Side-chain replacements in a nanobody against a DUF3795 protein

The target was a bacterial DUF3795 domain-containing protein, or possibly one domain of it.

Target sequence: MGGERIVAYCGVVCNKCPAYIATQKNDDNMRRDIAKRWSEMYGSEIKPEYVNCDGCNTESERRIDFTNQCQIRLCGMAKDIPNCAFCDDYPCDKLDEIFKSNPTSKNTLDEIRNR

Starting nanobody, numbered sequentially along the chain: EVQLQASGGGLVQAGGSLRLSCAASGRLAMPHITAWFRQAPGKEREFVTAIMSFGDGTSYTDSVKGRFTISRDNAKNTVYLEMNSLKPEDTAVYYCATQLFLPELGPVRPENALYWGQGTQVTVSS

The predicted pose of the binder on its target:
Amino acid sequence: MGGERIVAYCGVVCNKCPAYIATQKNDDNMRRDIAKRWSEMYGSEIKPEYVNCDGCNTESERRIDFTNQCQIRLCGMAKDIPNCAFCDDYPCDKLDEIFKSNPTSKNTLDEIRNR
Amino acid sequence: EVQLQASGGGLVQAGGSLRLSCAASGRLAMPHITAWFRQAPGKEREFVTAIMSFGDGTSYTDSVKGRFTISRDNAKNTVYLEMNSLKPEDTAVYYCATQLFLPELGPVRPENALYWGQGTQVTVSS
């Protein structure tokens, strides 16, 4: 990506997310392809209009629906921090799931903390 | 850490109904999928159905479509599986599991599960 890295509260790099890329390009063909791929992957019908995400640490209404219920995001917003790397309680139990499932997220936050 | 408790299994005659529950000890912090798998004796664990923690996303294996309905109650951290028109072929130990909603993990399958419940036996007699 040519632009600045966008890091979610939990350490996911939004720039690499297909939904984020399709949203930034406003590319409906990409949205349809992603929706088809996710529907096959998760065994459910995901419609192209659902593939909208400007990132979870933004005020945009274009976010994947669960971001409104994500406890990591809600906590980070309440603490007014850029992501969990800036939290005095880092690493906390809320991060256990994402770090176990996606170690890259932990590496990203650890890198940010060590600069 | 979250623990899953699967319950509601039992013995039922063909054509009957059962309701399974998968209760989580706490709320998962991330978007996730709760899935039911089943394992008949001598067979591999197979996908039955899944529900996303958000939106309307549900999926069913072909053999249960129209007979099984998955739902969730977020206030109780519980996922339900209503099983109707049961057949002897549905006899299995049913397991619930959770997987994070991350495209990098790939499809809903046993090796991608974050947490597993203990199995609950469903037996359908003819």

All structures and binding effects here were computed rather than measured, and could be mistaken.

The first design carried L100Y+G106W, and its predicted effect was to weaken binding greatly compared with the starting nanobody, which remained the baseline. In the binder's CDR3, L100 had rested against target helix residues E97, I98 and S101, while G106 only grazed target M41 and Y42. The variant could not be placed reliably on the target. Two large rings may have crowded the interface, though their effects could not be separated.

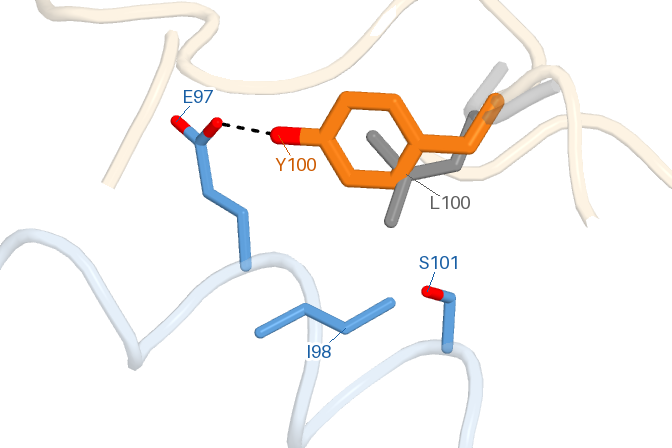
L100Y beside target E97, I98 and S101, with the old side chain gray, the new one orange and target residues blue. Here and below, any dashes link polar atoms that lie close in one sampled model; some don't hold up in repeat predictions, and the text doesn't count them.

One would expect the T58Y+L114F design to bind about as tightly as the baseline, which was kept. Binder position 58, in CDR2, stayed peripheral. In CDR3, F114 lay against target E97 and K100 as leucine had, and added a backbone hydrogen bond with K100. Binder M30 also gained one with target E97, but these additions brought no evident advantage.

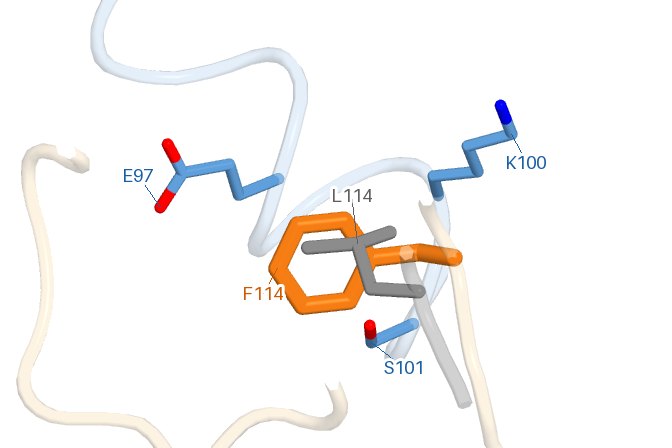
L114F with target E97, K100 and S101.

Relative to the baseline, A29L+Y115H weakened the predicted association and was dropped. Binder A29, in CDR1, had made a backbone-to-backbone hydrogen bond with target Q71, another backbone bond with E97, and contact with I72 and K94. Binder Y115, in CDR3, had leaned on target E97. No dependable binding arrangement emerged. Leucine may have been too large for a position held so close to the target, although the histidine could also have contributed.

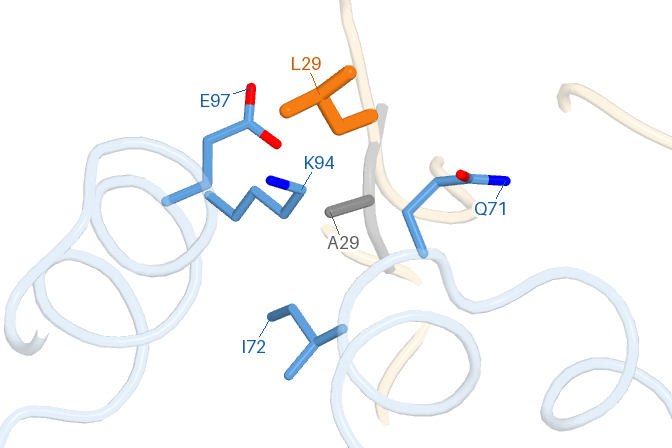
A29L among target Q71, I72, K94 and E97.

With R27K+F101W+L114W, the binder appeared in the model to bind less tightly, so the baseline stood. Binder R27 in CDR1 had touched target Q71, binder F101 in CDR3 had met target Y42, and binder L114 had covered target E97 and K100. The variant's placement was uncertain. Tryptophan's double ring may have been hard to accommodate at either CDR3 site.

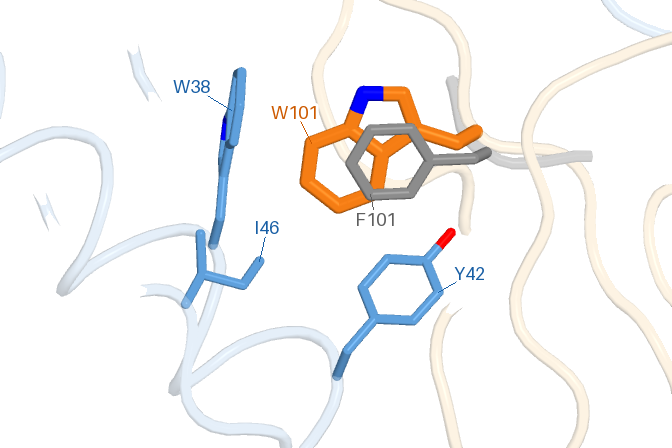
F101W near target W38, Y42 and I46.

The bottom line on A29S+P103A was essentially unaffected predicted binding, and the baseline was retained. Binder S29 preserved the backbone bonds with target Q71 and E97 but lost the packing on I72 and K94. In CDR3, A103 gave up proline's contact with target W38 and merely brushed P18. That these losses were tolerated suggested that, at position 29, backbone bonding mattered more than side-chain packing.

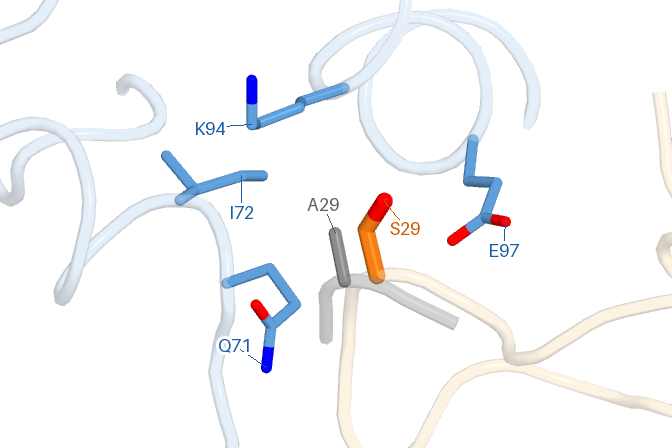
A29S with target Q71, I72, K94 and E97.

What I33V+S53G did to predicted binding was leave it much as it was, and neither replacement was adopted. In the binder's CDR1, valine still reached target Y42 despite being one carbon smaller than isoleucine. In CDR2, glycine lost serine's faint contact with target Q69. New backbone hydrogen bonds, from binder M30 to target E97 and binder S59 to target G43, yielded no clear gain.

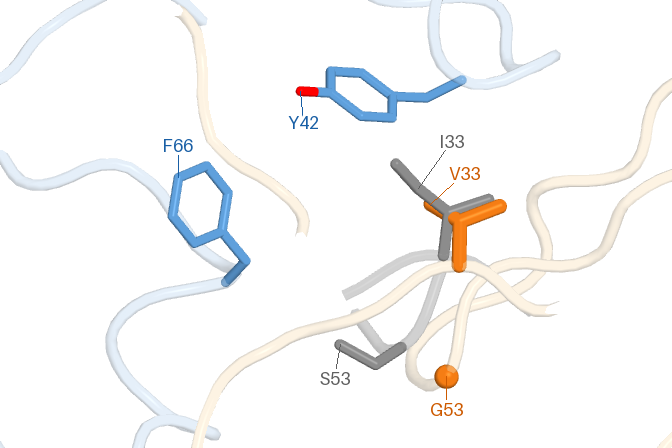
I33V+S53G with target Y42 and F66.

The G57L+L100R design would be expected to bind far more weakly than the baseline, and it was discarded. Binder G57 in CDR2 had scarcely met target S44, whereas binder L100 had sat on the helix bearing target E97, I98 and S101. No reliable complex was obtained. Arginine might seem a natural partner for E97, but it would also bring charge against hydrophobic I98. Losing a flexible glycine was another possible cost.

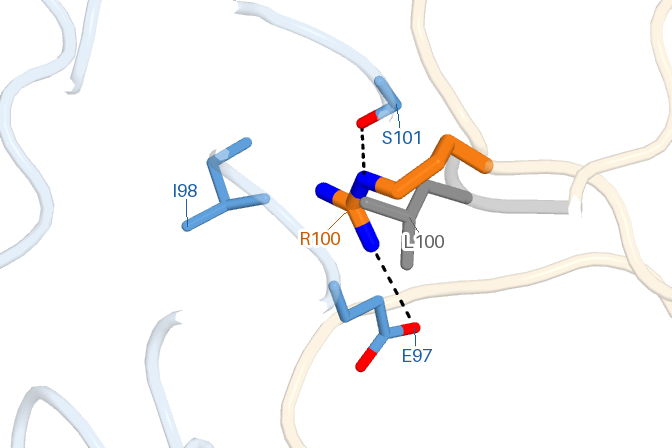
L100R beside target E97, I98 and S101.

Compared with the baseline, A29P+S59D greatly weakened the modelled association and was not kept. Binder A29 had bonded through its backbone to target Q71 and E97, and binder S59 in CDR2 had hydrogen-bonded to the backbone of target G43. The variant found no convincing position. Proline lacks an amide hydrogen and restricts the backbone, so it may have disrupted the CDR1 bonds. Aspartate may also have been a poor substitute for serine's hydroxyl, which can donate a hydrogen bond.

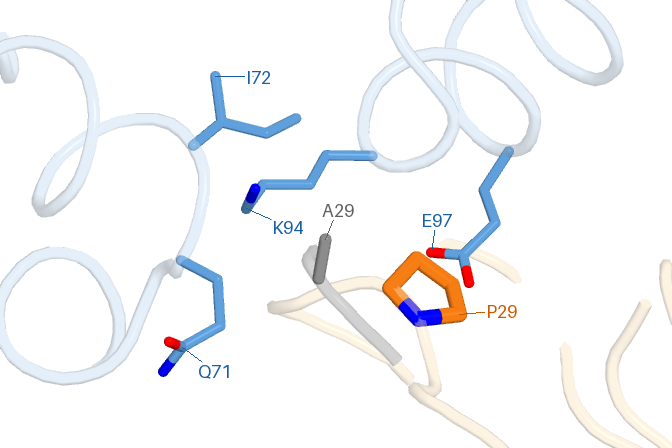
A29P, overlaid on the earlier design's pose, with target Q71, I72, K94 and E97.

With P107L+L114I, the binder was predicted to hold the target about as tightly, leaving the baseline unchanged. In the binder's CDR3, L107 turned proline's glancing contact with target M41 into fuller packing, and I114 kept leucine's contacts with target E97 and K100. Together with the earlier phenylalanine, this suggested that position 114 accepted several hydrophobic shapes, probably lying along the carbon stems of those charged side chains.

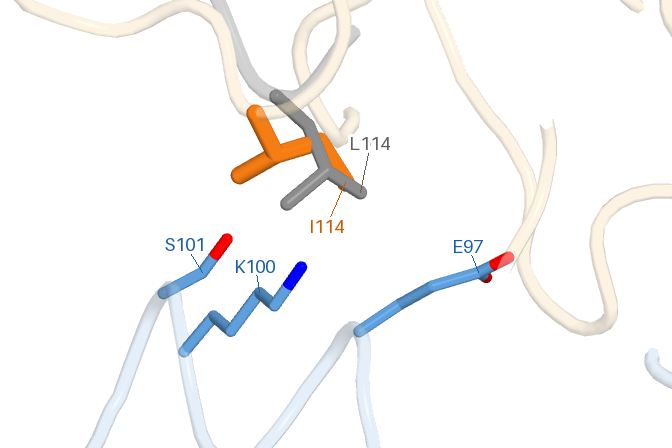
L114I with target E97, K100 and S101.

For M30K+P31V+L105T, the bottom line was much poorer predicted binding, and the baseline stayed. In the binder's CDR1, M30 had nestled against target I72 and I98, and P31 against target F66. Binder L105 in CDR3 had only skimmed target S101. The variant's binding geometry was unresolved. Putting a charged lysine against isoleucines was a plausible cause, as was losing proline's restraint on the loop.

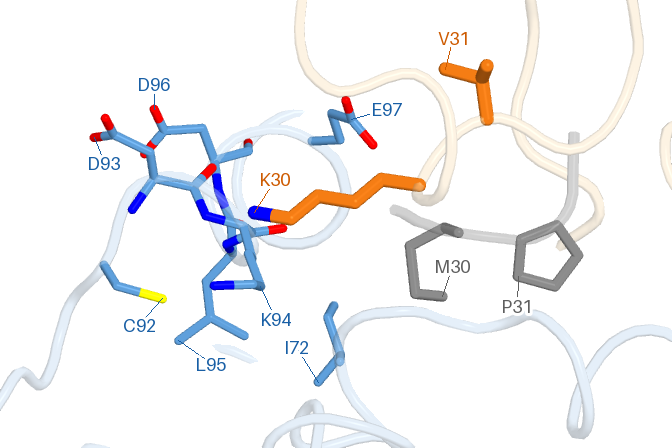
M30K+P31V, overlaid on the earlier design's pose, with target I72 and the stretch from C92 to E97.

The computed effect of S53F+S59K+L100Y was to weaken binding sharply, so it too was set aside. Binder S53 had been marginal near target Q69, binder S59 had bonded to target G43, and binder L100 had covered target E97, I98 and S101. Again no trustworthy arrangement emerged. Each design so far that replaced L100 had fared very poorly, suggesting a need for a compact hydrophobic side chain, though each carried other replacements too.

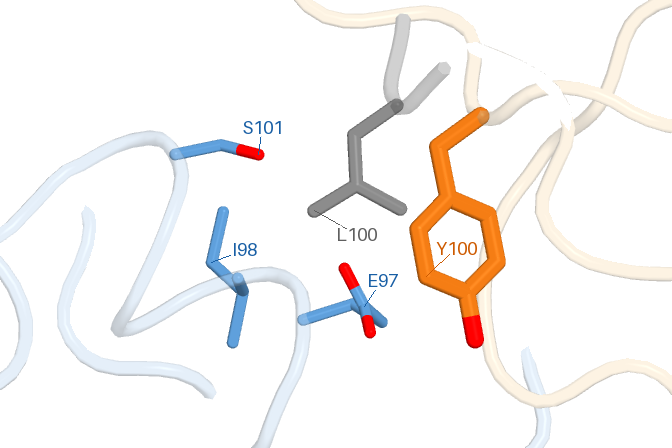
L100Y with target E97, I98 and S101.

One would expect M30W+P103I to bind more weakly than the baseline, which was kept. Binder M30 had fitted against target I72 and I98, and binder P103 against target W38, but the variant could not be positioned with confidence. Both replacements were hydrophobic, so shape was the likelier problem. Rigid tryptophan might not have fitted where flexible methionine did, or branched isoleucine might have disturbed CDR3.

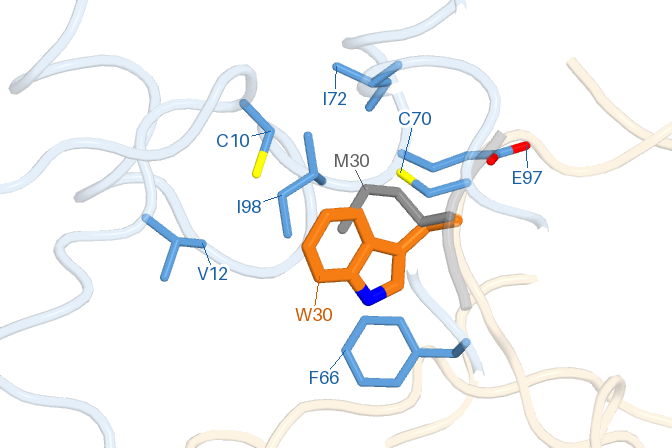
M30W among target residues including F66, C70, I72 and I98.

Relative to the baseline, P103M+P107G strengthened the predicted association, and this design became the new baseline. Binder M103 packed on target W38, as proline had, and binder G107 remained barely in touch with target M41. Binder Y115 gained a hydrogen bond to target E97. Methionine can mould itself to an aromatic ring, and removing both prolines may have let CDR3 settle differently. Neither replacement could be credited alone.

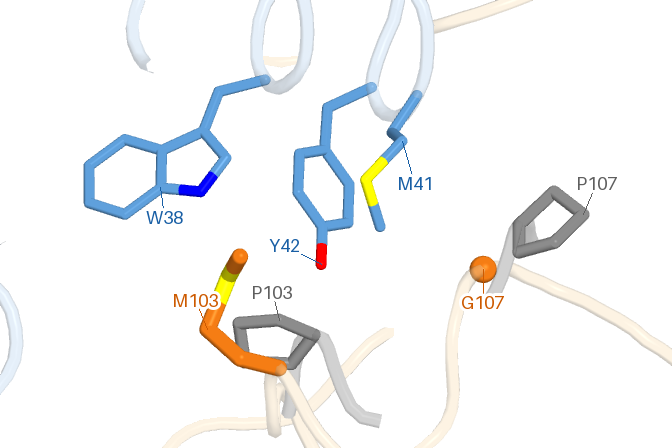
P103M+P107G with target W38, M41 and Y42.

With L28I+S59R+L105F added, the binder appeared in the model to bind more tightly than that baseline, and all three were carried forward. Binder I28 in CDR1 kept leucine's contact with target E97, binder R59 lay against target G43 as serine had, and binder F105 only brushed target M41 and S101. Elsewhere, binder M103 now reached target C17, while binder A29 lost its backbone bond with target E97. The replaced residues' own contacts did little to explain the gain.

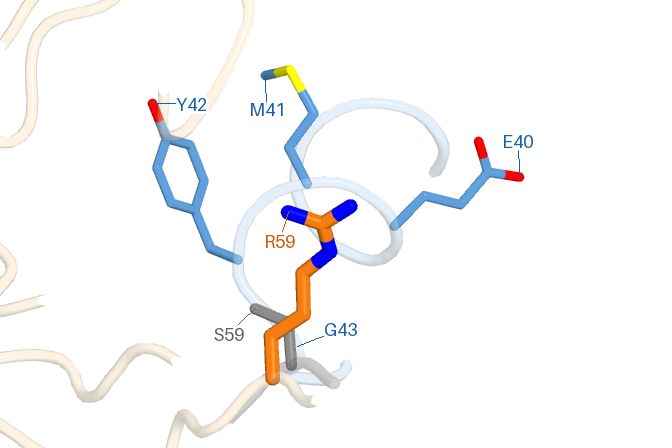
S59R beside target E40, M41, Y42 and G43.

The bottom line on H32Y+F101V was improved predicted binding, making it the next baseline. Binder position 32, in CDR1, had no lasting target contact before or after. Binder F101 had by then been touching target Y42 and F66, whereas V101 touched W38 and F66. A compact side chain may have fitted better among these aromatic rings, consistent with the earlier setback involving tryptophan. An indirect effect of Y32 on loop shape remained possible.

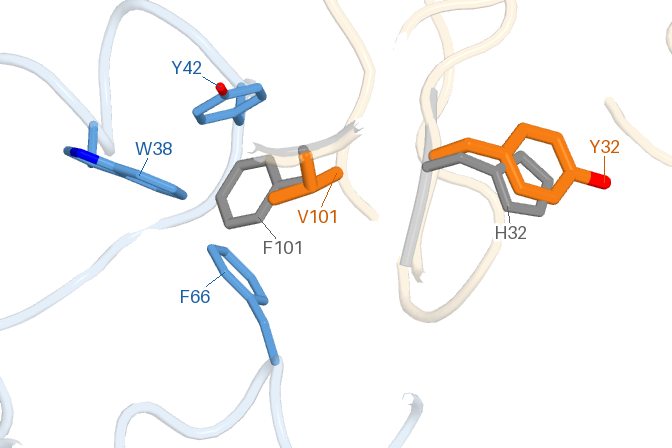
H32Y+F101V with target W38, Y42 and F66.

What A29V+M103L did to predicted binding was weaken it greatly, and it was not adopted. Binder V29 kept the backbone bond with target Q71 and the contact with K94, adding packing on Q71 and I72, while binder M30 gained target C70. However, binder L103 retained target W38 but lost C17. Binder L114 also lost contact with target S101, and binder Y115 its hydrogen bond to target K100. Extra bulk at 29 may have shifted the binder, or leucine may have lacked methionine's reach. Either way, added contacts in one loop did not ensure a better design.

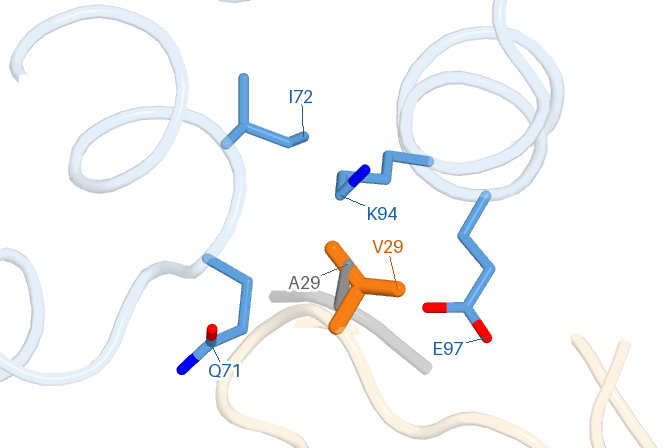
A29V among target Q71, I72, K94 and E97.

The best design therefore carried L28I+H32Y+S59R+F101V+M103 from the successive baselines, or in full against the start, L28I+H32Y+S59R+F101V+P103M+L105F+P107G. It was predicted to bind far better than the starting nanobody, with moderate confidence in the modelled interface.

Final sequence: EVQLQASGGGLVQAGGSLRLSCAASGRIAMPYITAWFRQAPGKEREFVTAIMSFGDGTRYTDSVKGRFTISRDNAKNTVYLEMNSLKPEDTAVYYCATQLVLMEFGGVRPENALYWGQGTQVTVSS

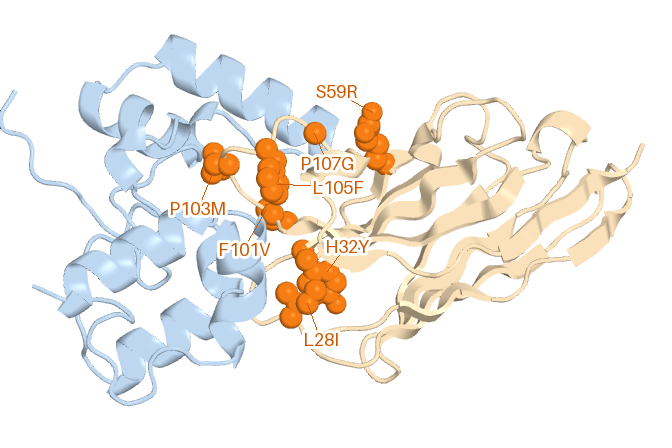
The final complex, with the target pale blue, the binder pale orange and side chains that differ from the start as orange spheres.

For this target, the predictions favored well-fitted hydrophobic side chains over sheer bulk. Binder M30 and L100, with L102, covered the patch formed by target I72 and I98. Binder P31, I33, M52, F54 and a compact V101 met the aromatic surface of target W38, Y42 and F66, while flexible M103 spanned target W38 and C17. Position 29 appeared to need a small residue, alanine or serine, whose backbone could bond with target Q71. Around target E97 and K100, the favored arrangement was a medium-sized hydrophobic residue at binder 114 and a hydrogen-bonding tyrosine at 115. Binder I28 also packed on target E97, binder E1 formed a salt bridge with target K100, and binder E104 hydrogen-bonded to target N102.

The predictions argued against charged or large aromatic residues at binder 30 and 100, proline or larger aliphatic residues at 29, and tryptophan at 101 or 114. Because every design combined replacements, these preferences remained inferences rather than effects established one residue at a time.